# Side-chain replacements in a minibinder against a short-chain dehydrogenase

Target, a short-chain dehydrogenase from Comamonadaceae (possibly one domain of it): MTVRYGLEDRTVLLTGAAGGIGQALARAFAAQGARLLLVDREAAALDALIESLHSHRVHSAVCELGSDAAVADVAAQVGDRFGRLDVLVHNAGTEYPTPVDDASEGATARWAALLDNNVSGMWRLTRSLLPCLPRGASVIHQSSIWGRIGVAGFSAYSASKHAIVGLTRSLALELGPRGILSRQAVPVMLTPEDLADTFLFLASDGSAALTGQCLCPSHGEVML

Starting design, a 64-residue minibinder: PREQMMRIQRDSAEALRPLFAAYATSDDEAERRRAARDIFRELAIFDARMDRFFNENYYGGRNN

Predicted starting complex, target first:
Amino acid sequence: MTVRYGLEDRTVLLTGAAGGIGQALARAFAAQGARLLLVDREAAALDALIESLHSHRVHSAVCELGSDAAVADVAAQVGDRFGRLDVLVHNAGTEYPTPVDDASEGATARWAALLDNNVSGMWRLTRSLLPCLPRGASVIHQSSIWGRIGVAGFSAYSASKHAIVGLTRSLALELGPRGILSRQAVPVMLTPEDLADTFLFLASDGSAALTGQCLCPSHGEVML
Amino acid sequence: PREQMMRIQRDSAEALRPLFAAYATSDDEAERRRAARDIFRELAIFDARMDRFFNENYYGGRNN
């Protein structure tokens, strides 16, 4: 094992773990020797991912981020299994069309549910985990080009990705006095390795120490 | 415009790969700190390039 980021035995929670990006991140963190709690709503896909990792240090929790009870259960599992959480990776998100001219029953609820899952879910999970986040912890929000553009028919999704930028920045100011970092990861994706290195770097202690000497990236990172 | 976006991503990945390698493998703390600073700088450059790309090709150009 070529451990380069100092993440051995660091405790990591990763949301959206069953998705394509999430699986790449789970493998990268596991390869670094991290202790993982992989979170997703897709139980079968989580089981398959856990099996493929061949590690007793990796656990899973099935969770809908829109459910207060499910989020509270995830936080309880972190407390029980790890006691502390060194890295929180907000990678989960759902995407579906929400055309403004959708006259069907349930359109308003679908619009609200997307925002609740993608934005409120991140806030809710961070809030529930706050007692487990020590000084030096890193909260990483996966960023997206959708935080900069609008696409017809996708107003809820686009709004949610714009909101995550603001959320990251506000949390950076709120959590900074506790020594907790709130940052964005911009996926630079020619290969899965390129994607993973950014998240591993932002999870490492070396990136936290240099933050106090460098300008933050424009996506809400707070220097300490 | 898709080709331009792919070029921005390629250029950023190629710039970042040696910096991640230096950060992850160096025994020299000063070199590791410089690599980390350069990583932050390259990520900021990538972000600015993507903002410019979208402003020029999606919001600021032909659709006003």

The binder laid two helices across the target. The site included a largely nonpolar stretch from target Val186 to Leu190, a helical face bearing Asp194, Asp197, Thr198 and Phe201, a patch from Ile145 to Gly150, and the N-terminal Arg4 and Tyr5. All structures and binding changes described here came from computation, not from experiment.

Each candidate was made from the current lead, initially the starting design, and compared with it.

## 1. M50V

This replacement left predicted affinity about the same. In the binder's second helix, Met50 had only grazed target Ile145 and Arg148, and valine fitted more closely against both. Binder Met5 also reached Ile145, but binder Leu43 lost touch with target Thr198. The lead was unchanged.

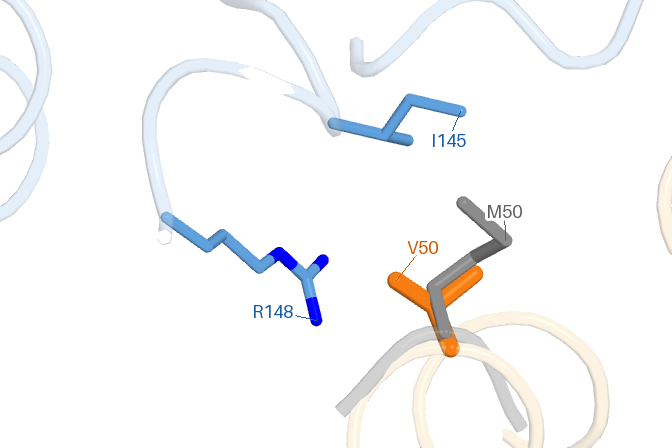
M50V beside target Ile145 and Arg148, with the old side chain gray, the new one orange and target residues blue. Each close-up shows one of several predicted models, with close polar atoms joined by dashes; the text goes by what most predictions agree on, which may be fewer bonds.

## 2. R17K

R17K came out roughly level in the prediction and was not kept. Arg17, in the binder's first helix, had formed a salt bridge with target Asp194. Lysine preserved the positive charge, but its placement was uncertain, so the bridge's survival could not be judged.

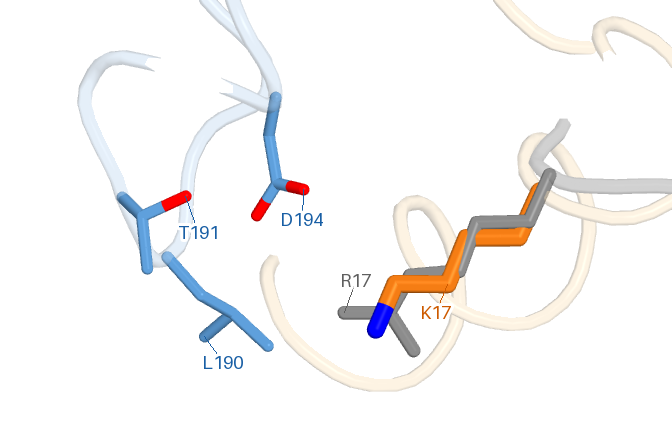
R17K near target Leu190, Thr191 and Asp194.

## 3. Y23E

Y23E underperformed in silico and was dropped. In the first helix, binder Tyr23 had rested against target Tyr5 and Phe201 while hydrogen-bonding to Ser204 and the backbone of Gly206 and Ser207. No reliable arrangement emerged for glutamate, which probably could not match that combination of aromatic surface and polar tip.

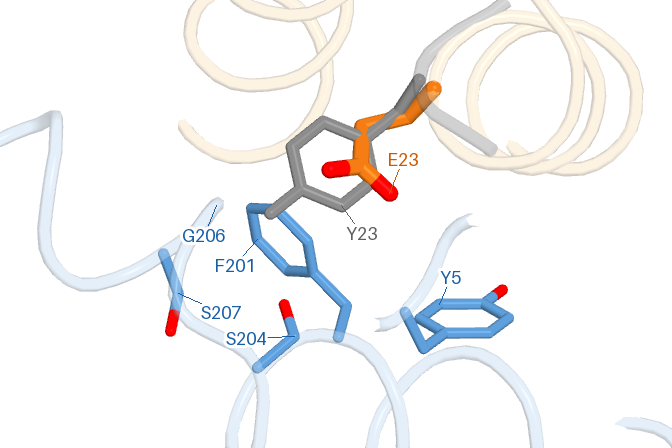
Y23E among target Tyr5, Phe201, Ser204, Gly206 and Ser207.

## 4. A24W

With A24W, predicted affinity was lower, and the lead stood. Binder Ala24 had lain against target Arg4 and Tyr5. Tryptophan's position was unresolved, but its large ring system may have been too much for a spot where a methyl group already met the target.

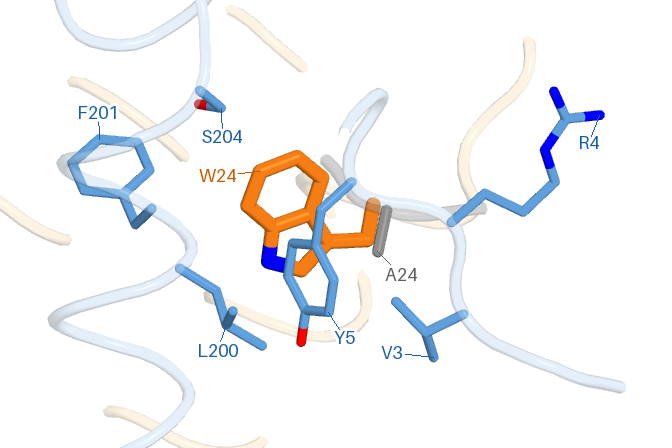
A24W near target Arg4, Tyr5 and Phe201.

## 5. Y23R

The Y23R candidate was expected to be a weaker binder and was set aside. Arginine could in principle donate hydrogen bonds where tyrosine had, but it could not be placed with confidence. Since both charges had now fared worse at binder position 23, the likely issue was losing the phenol ring beside target Tyr5 and Phe201.

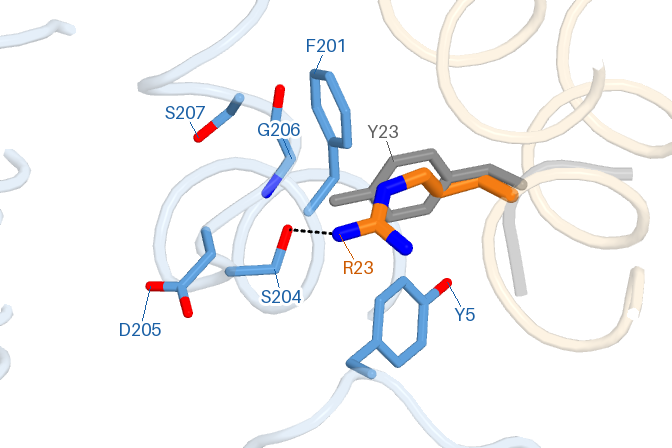
Y23R among target Tyr5, Phe201, Ser204 and Ser207.

## 6. I39Y

I39Y came out behind in the prediction and was discarded. Binder Ile39, in the second helix, had made nonpolar contact with target Phe201. The modelled complex with tyrosine was unreliable, though a longer, rigid side chain plausibly crowded this spot.

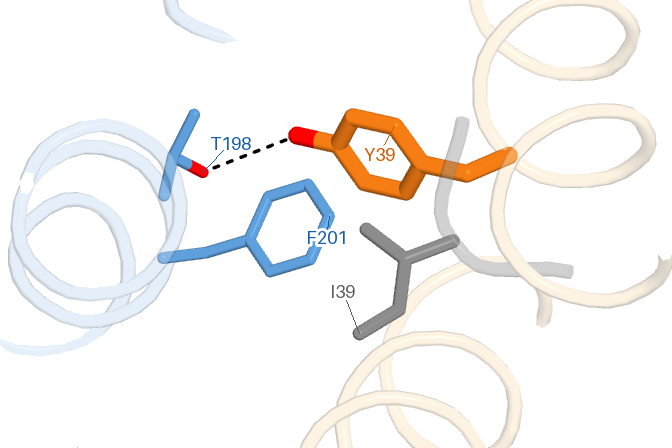
I39Y near target Thr198 and Phe201.

## 7. R10L

Predicted affinity hardly moved with R10L, so the lead remained. At this first-helix position, both arginine and leucine leaned on target Leu190, suggesting that the contact needed only an aliphatic surface. Elsewhere, binder Tyr59 gained a hydrogen bond to the backbone of target Arg148, while Leu43 again slipped from Thr198.

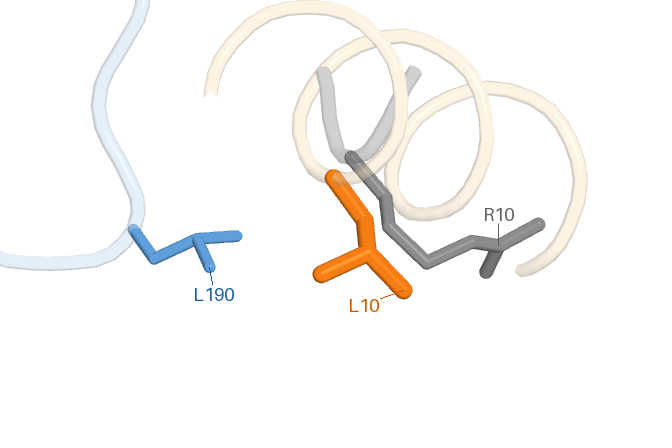
R10L beside target Leu190.

## 8. R32Q

R32Q performed on a par with the current lead in silico and was not adopted. Neither side chain at this second-helix position engaged the target consistently, which probably explained the indifference. Binder Phe40 picked up target Val222, and the Leu43 contact with Thr198 lapsed once more.

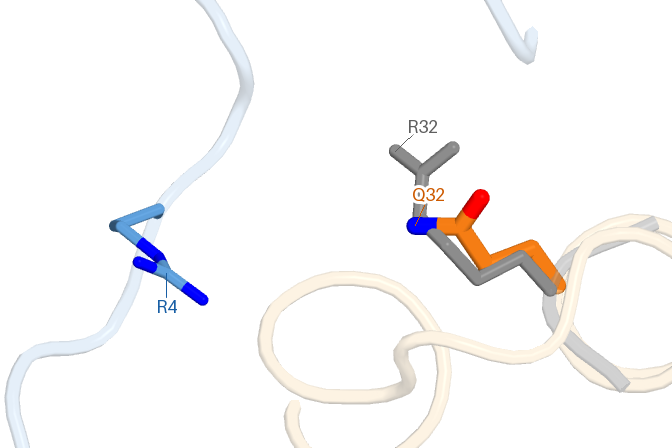
R32Q with target Arg4.

## 9. R2H and A13L

Together, R2H and A13L came out far ahead in the prediction, and this candidate became the current lead. Binder position 2 had no lasting target contact before or after. Further along the first helix, Ala13 had touched only target Leu190, whereas leucine spread across Val188, Met189, Leu190 and Asp194.

Binder Met6 and Gln9 also settled against Leu190, and Gln9 hydrogen-bonded to the Met189 backbone, although Leu43 lost Thr198. Better coverage of this nonpolar stretch was the likeliest explanation, but neither replacement was tested alone.

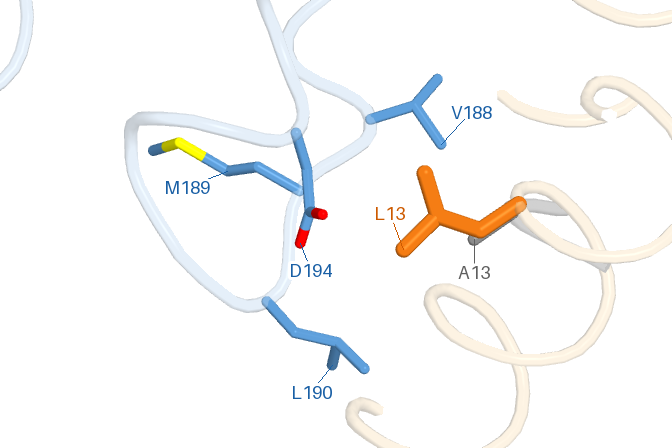
A13L against target Val188, Met189, Leu190 and Asp194.

## 10. L43F

L43F raised predicted affinity and was carried forward. Binder Leu43, in the second helix, had merely brushed target Val186, Val188 and Thr198. Phenylalanine sat firmly against Val186, Thr198 and Phe201, apparently filling a space that leucine had left loose. A backbone hydrogen bond also formed between binder Ala24 and target Arg4.

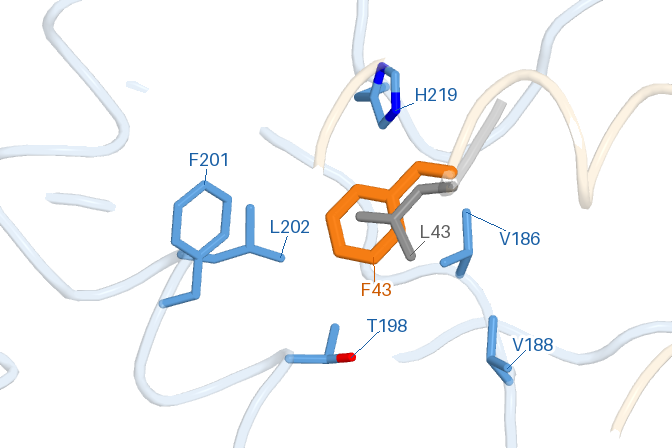
L43F among target Val186, Val188, Thr198 and Phe201.

## 11. R10M and F43V

The candidate with R10M and F43V was expected to be a much weaker binder and was rejected. Binder Arg10 had by then only skimmed target Leu190, while Phe43 was seated against Val186, Thr198 and Phe201. Neither new side chain had a dependable placement. Position 10 had earlier tolerated leucine, so shrinking residue 43 was the more plausible cause, though the pairing left this unproven.

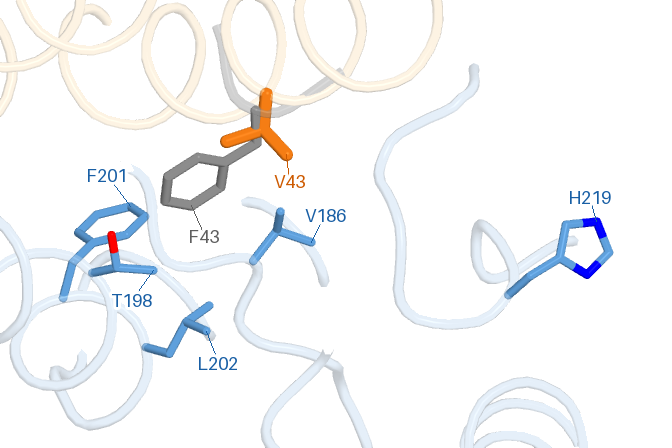
F43V near target Val186, Thr198 and Phe201.

## 12. A21L

A21L finished about even in the prediction and was not retained. Ala21, in the binder's first helix, had no regular partner, and leucine reached target Met1. Touching a chain end, which is often mobile, evidently added little.

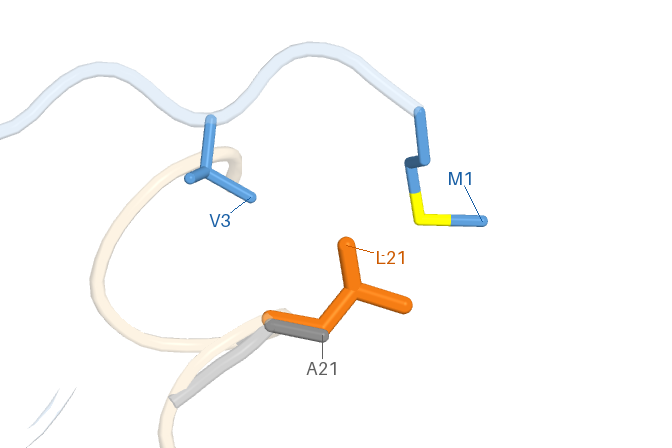
A21L near target Met1 and Val3.

## 13. A36V and F40Q

Predicted affinity was far lower with A36V and F40Q, and the lead held. In the second helix, binder Ala36 had adjoined target Phe201, and Phe40 had covered Phe201, Leu202 and Ser207. The new arrangement was uncertain. Valine might have crowded Phe201, or polar glutamine might have served the nonpolar surface poorly, and the effects could not be separated.

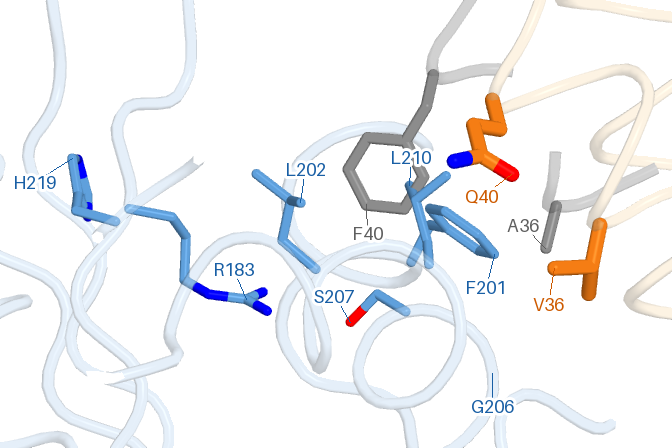
A36V and F40Q near target Phe201, Leu202, Ser207 and Leu210.

## 14. L16I and Y59E

Combining L16I and Y59E made little difference in silico, and neither was kept. In the first helix, isoleucine gave up the contact that binder Leu16 had made with target Val188. In the binder's terminal loop, Tyr59 had lain on target Ile149 and hydrogen-bonded to the Gly150 backbone, whereas glutamate only grazed Arg148 and Ile149. Binder Tyr23 also lost its bond to the Ser207 backbone. These losses did not explain the level result.

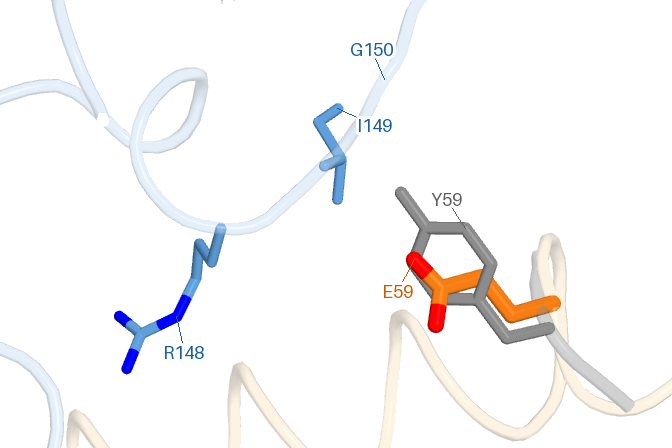
Y59E near target Arg148, Ile149 and Gly150.

## 15. M50V

Applied to the current lead, M50V outperformed it in silico and was adopted. Binder Met50 had contacted target Ile145, and valine engaged both Ile145 and Arg148. Binder Phe46 also gained Ile145, and Gln9 gained Val188. The same replacement had been neutral in the starting design, so its benefit seemed to depend on the background, which now included His2, Leu13 and Phe43.

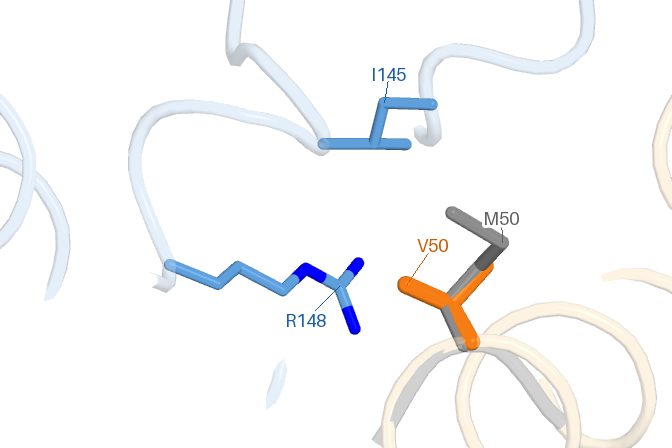
M50V beside target Ile145 and Arg148.

## 16. M5N

M5N fell behind in the prediction and was not taken up. Binder Met5, early in the first helix, had reached target Ile145, but the shorter, polar asparagine found no stable partner. Binder Gln9 lost both Val188 and a hydrogen bond to the Pro187 backbone, and Ala24 traded its backbone bond with Arg4 for simple contact. Methionine had probably helped seat this helix.

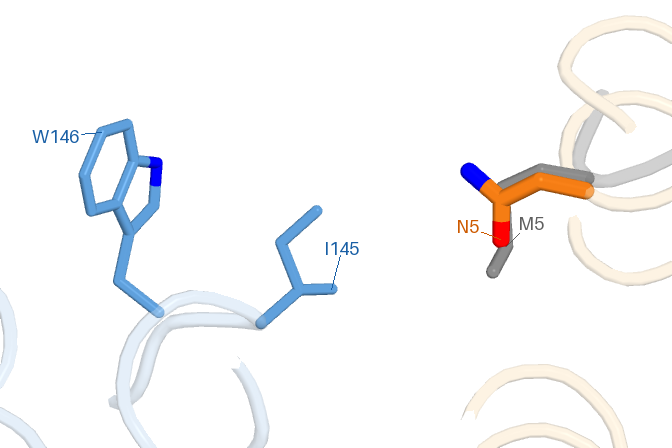
M5N near target Ile145 and Trp146.

## 17. M5Y and F54W

The pair M5Y and F54W gave lower predicted affinity, leaving the lead in place. Tyrosine at binder position 5 still touched target Ile145. In the second helix, Phe54 had spanned target Ile145, Trp146, Arg148 and Ile149, but tryptophan retained only Ile149. Binder Ala24 lost its backbone bond to Arg4 while still touching it, Asp27 lost its salt bridge to Arg4, and Arg33 left Leu210. The bulkier rings may have shifted the binder, though neither could be blamed individually.

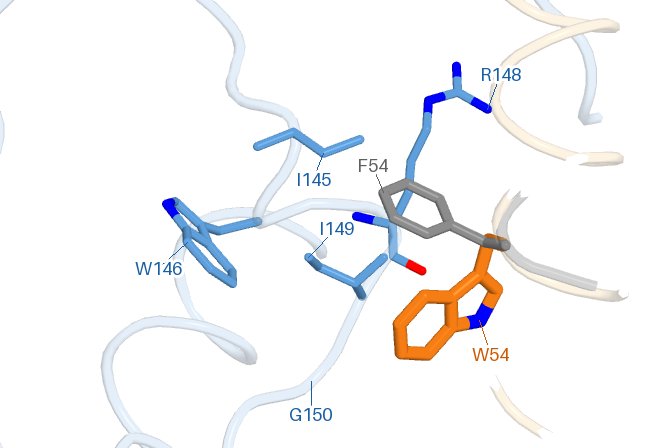
F54W near target Ile145, Trp146, Arg148 and Ile149.

## 18. F20R

F20R underperformed by a wide margin in silico and was dropped. Binder Phe20, in the first helix, had lain across target Asp197, Thr198 and Phe201. Arginine formed a salt bridge with Asp197 but abandoned the other two. The Gln9 bond to Pro187, the Asp27 bridge to Arg4 and the Val50 contact with Ile145 also disappeared. The new charge pair apparently could not make up for the lost aromatic packing.

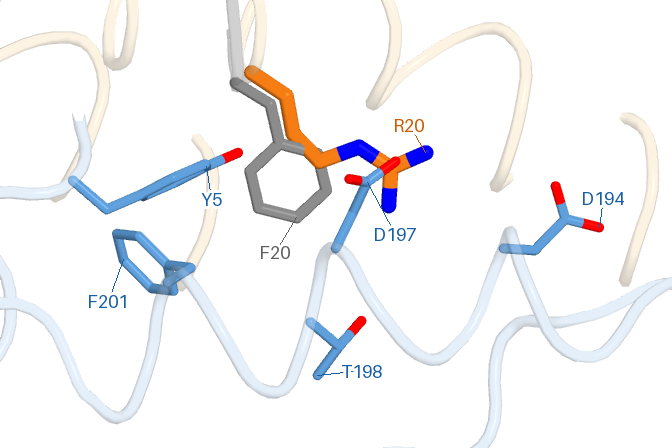
F20R near target Asp197, Thr198 and Phe201.

## The final design and what the target favors

The best design was candidate 15, carrying R2H, A13L, L43F and M50V. It came out far ahead of the starting design in the prediction, with a confidently modelled interface.

Final sequence: PHEQMMRIQRDSLEALRPLFAAYATSDDEAERRRAARDIFREFAIFDARVDRFFNENYYGGRNN

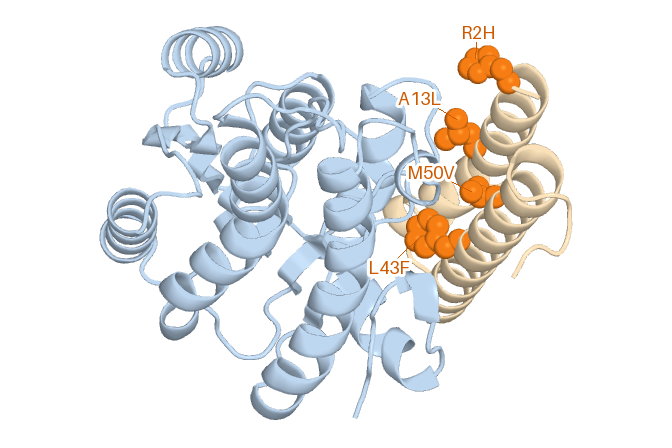
The final complex, with the target pale blue, the binder pale orange and side chains that differ from the start shown as orange spheres.

Above all, the predictions favored a close nonpolar fit around target Phe201 and Thr198. The binder supplied phenylalanines at 20 and 43, isoleucine at 39 and tyrosine at 23, whose hydroxyl group suited the polar turn around Ser204. Ala36 and Phe40 completed this cluster, although they were only replaced together.

Along target Val188 to Leu190, the favored design used Leu13, supported by Met6 and the backbone hydrogen bonds of Gln9. Around target Ile145, it used Met5, a compact Val50 and Phe54. Binder Asp47 and Asp51 formed salt bridges with target Arg148, but their contribution was untested. Binder positions 10, 17, 21 and 32 tolerated the single replacements tried there.

The predictions argued against charged residues at binder positions 20 and 23, even where a salt bridge formed, against bulky aromatics at 24 and 39, and against a short polar residue at 5. Less certainly, they disfavored shrinking 43, making 40 polar or enlarging 54. Added bulk was favored where it appeared to fill an open nonpolar space.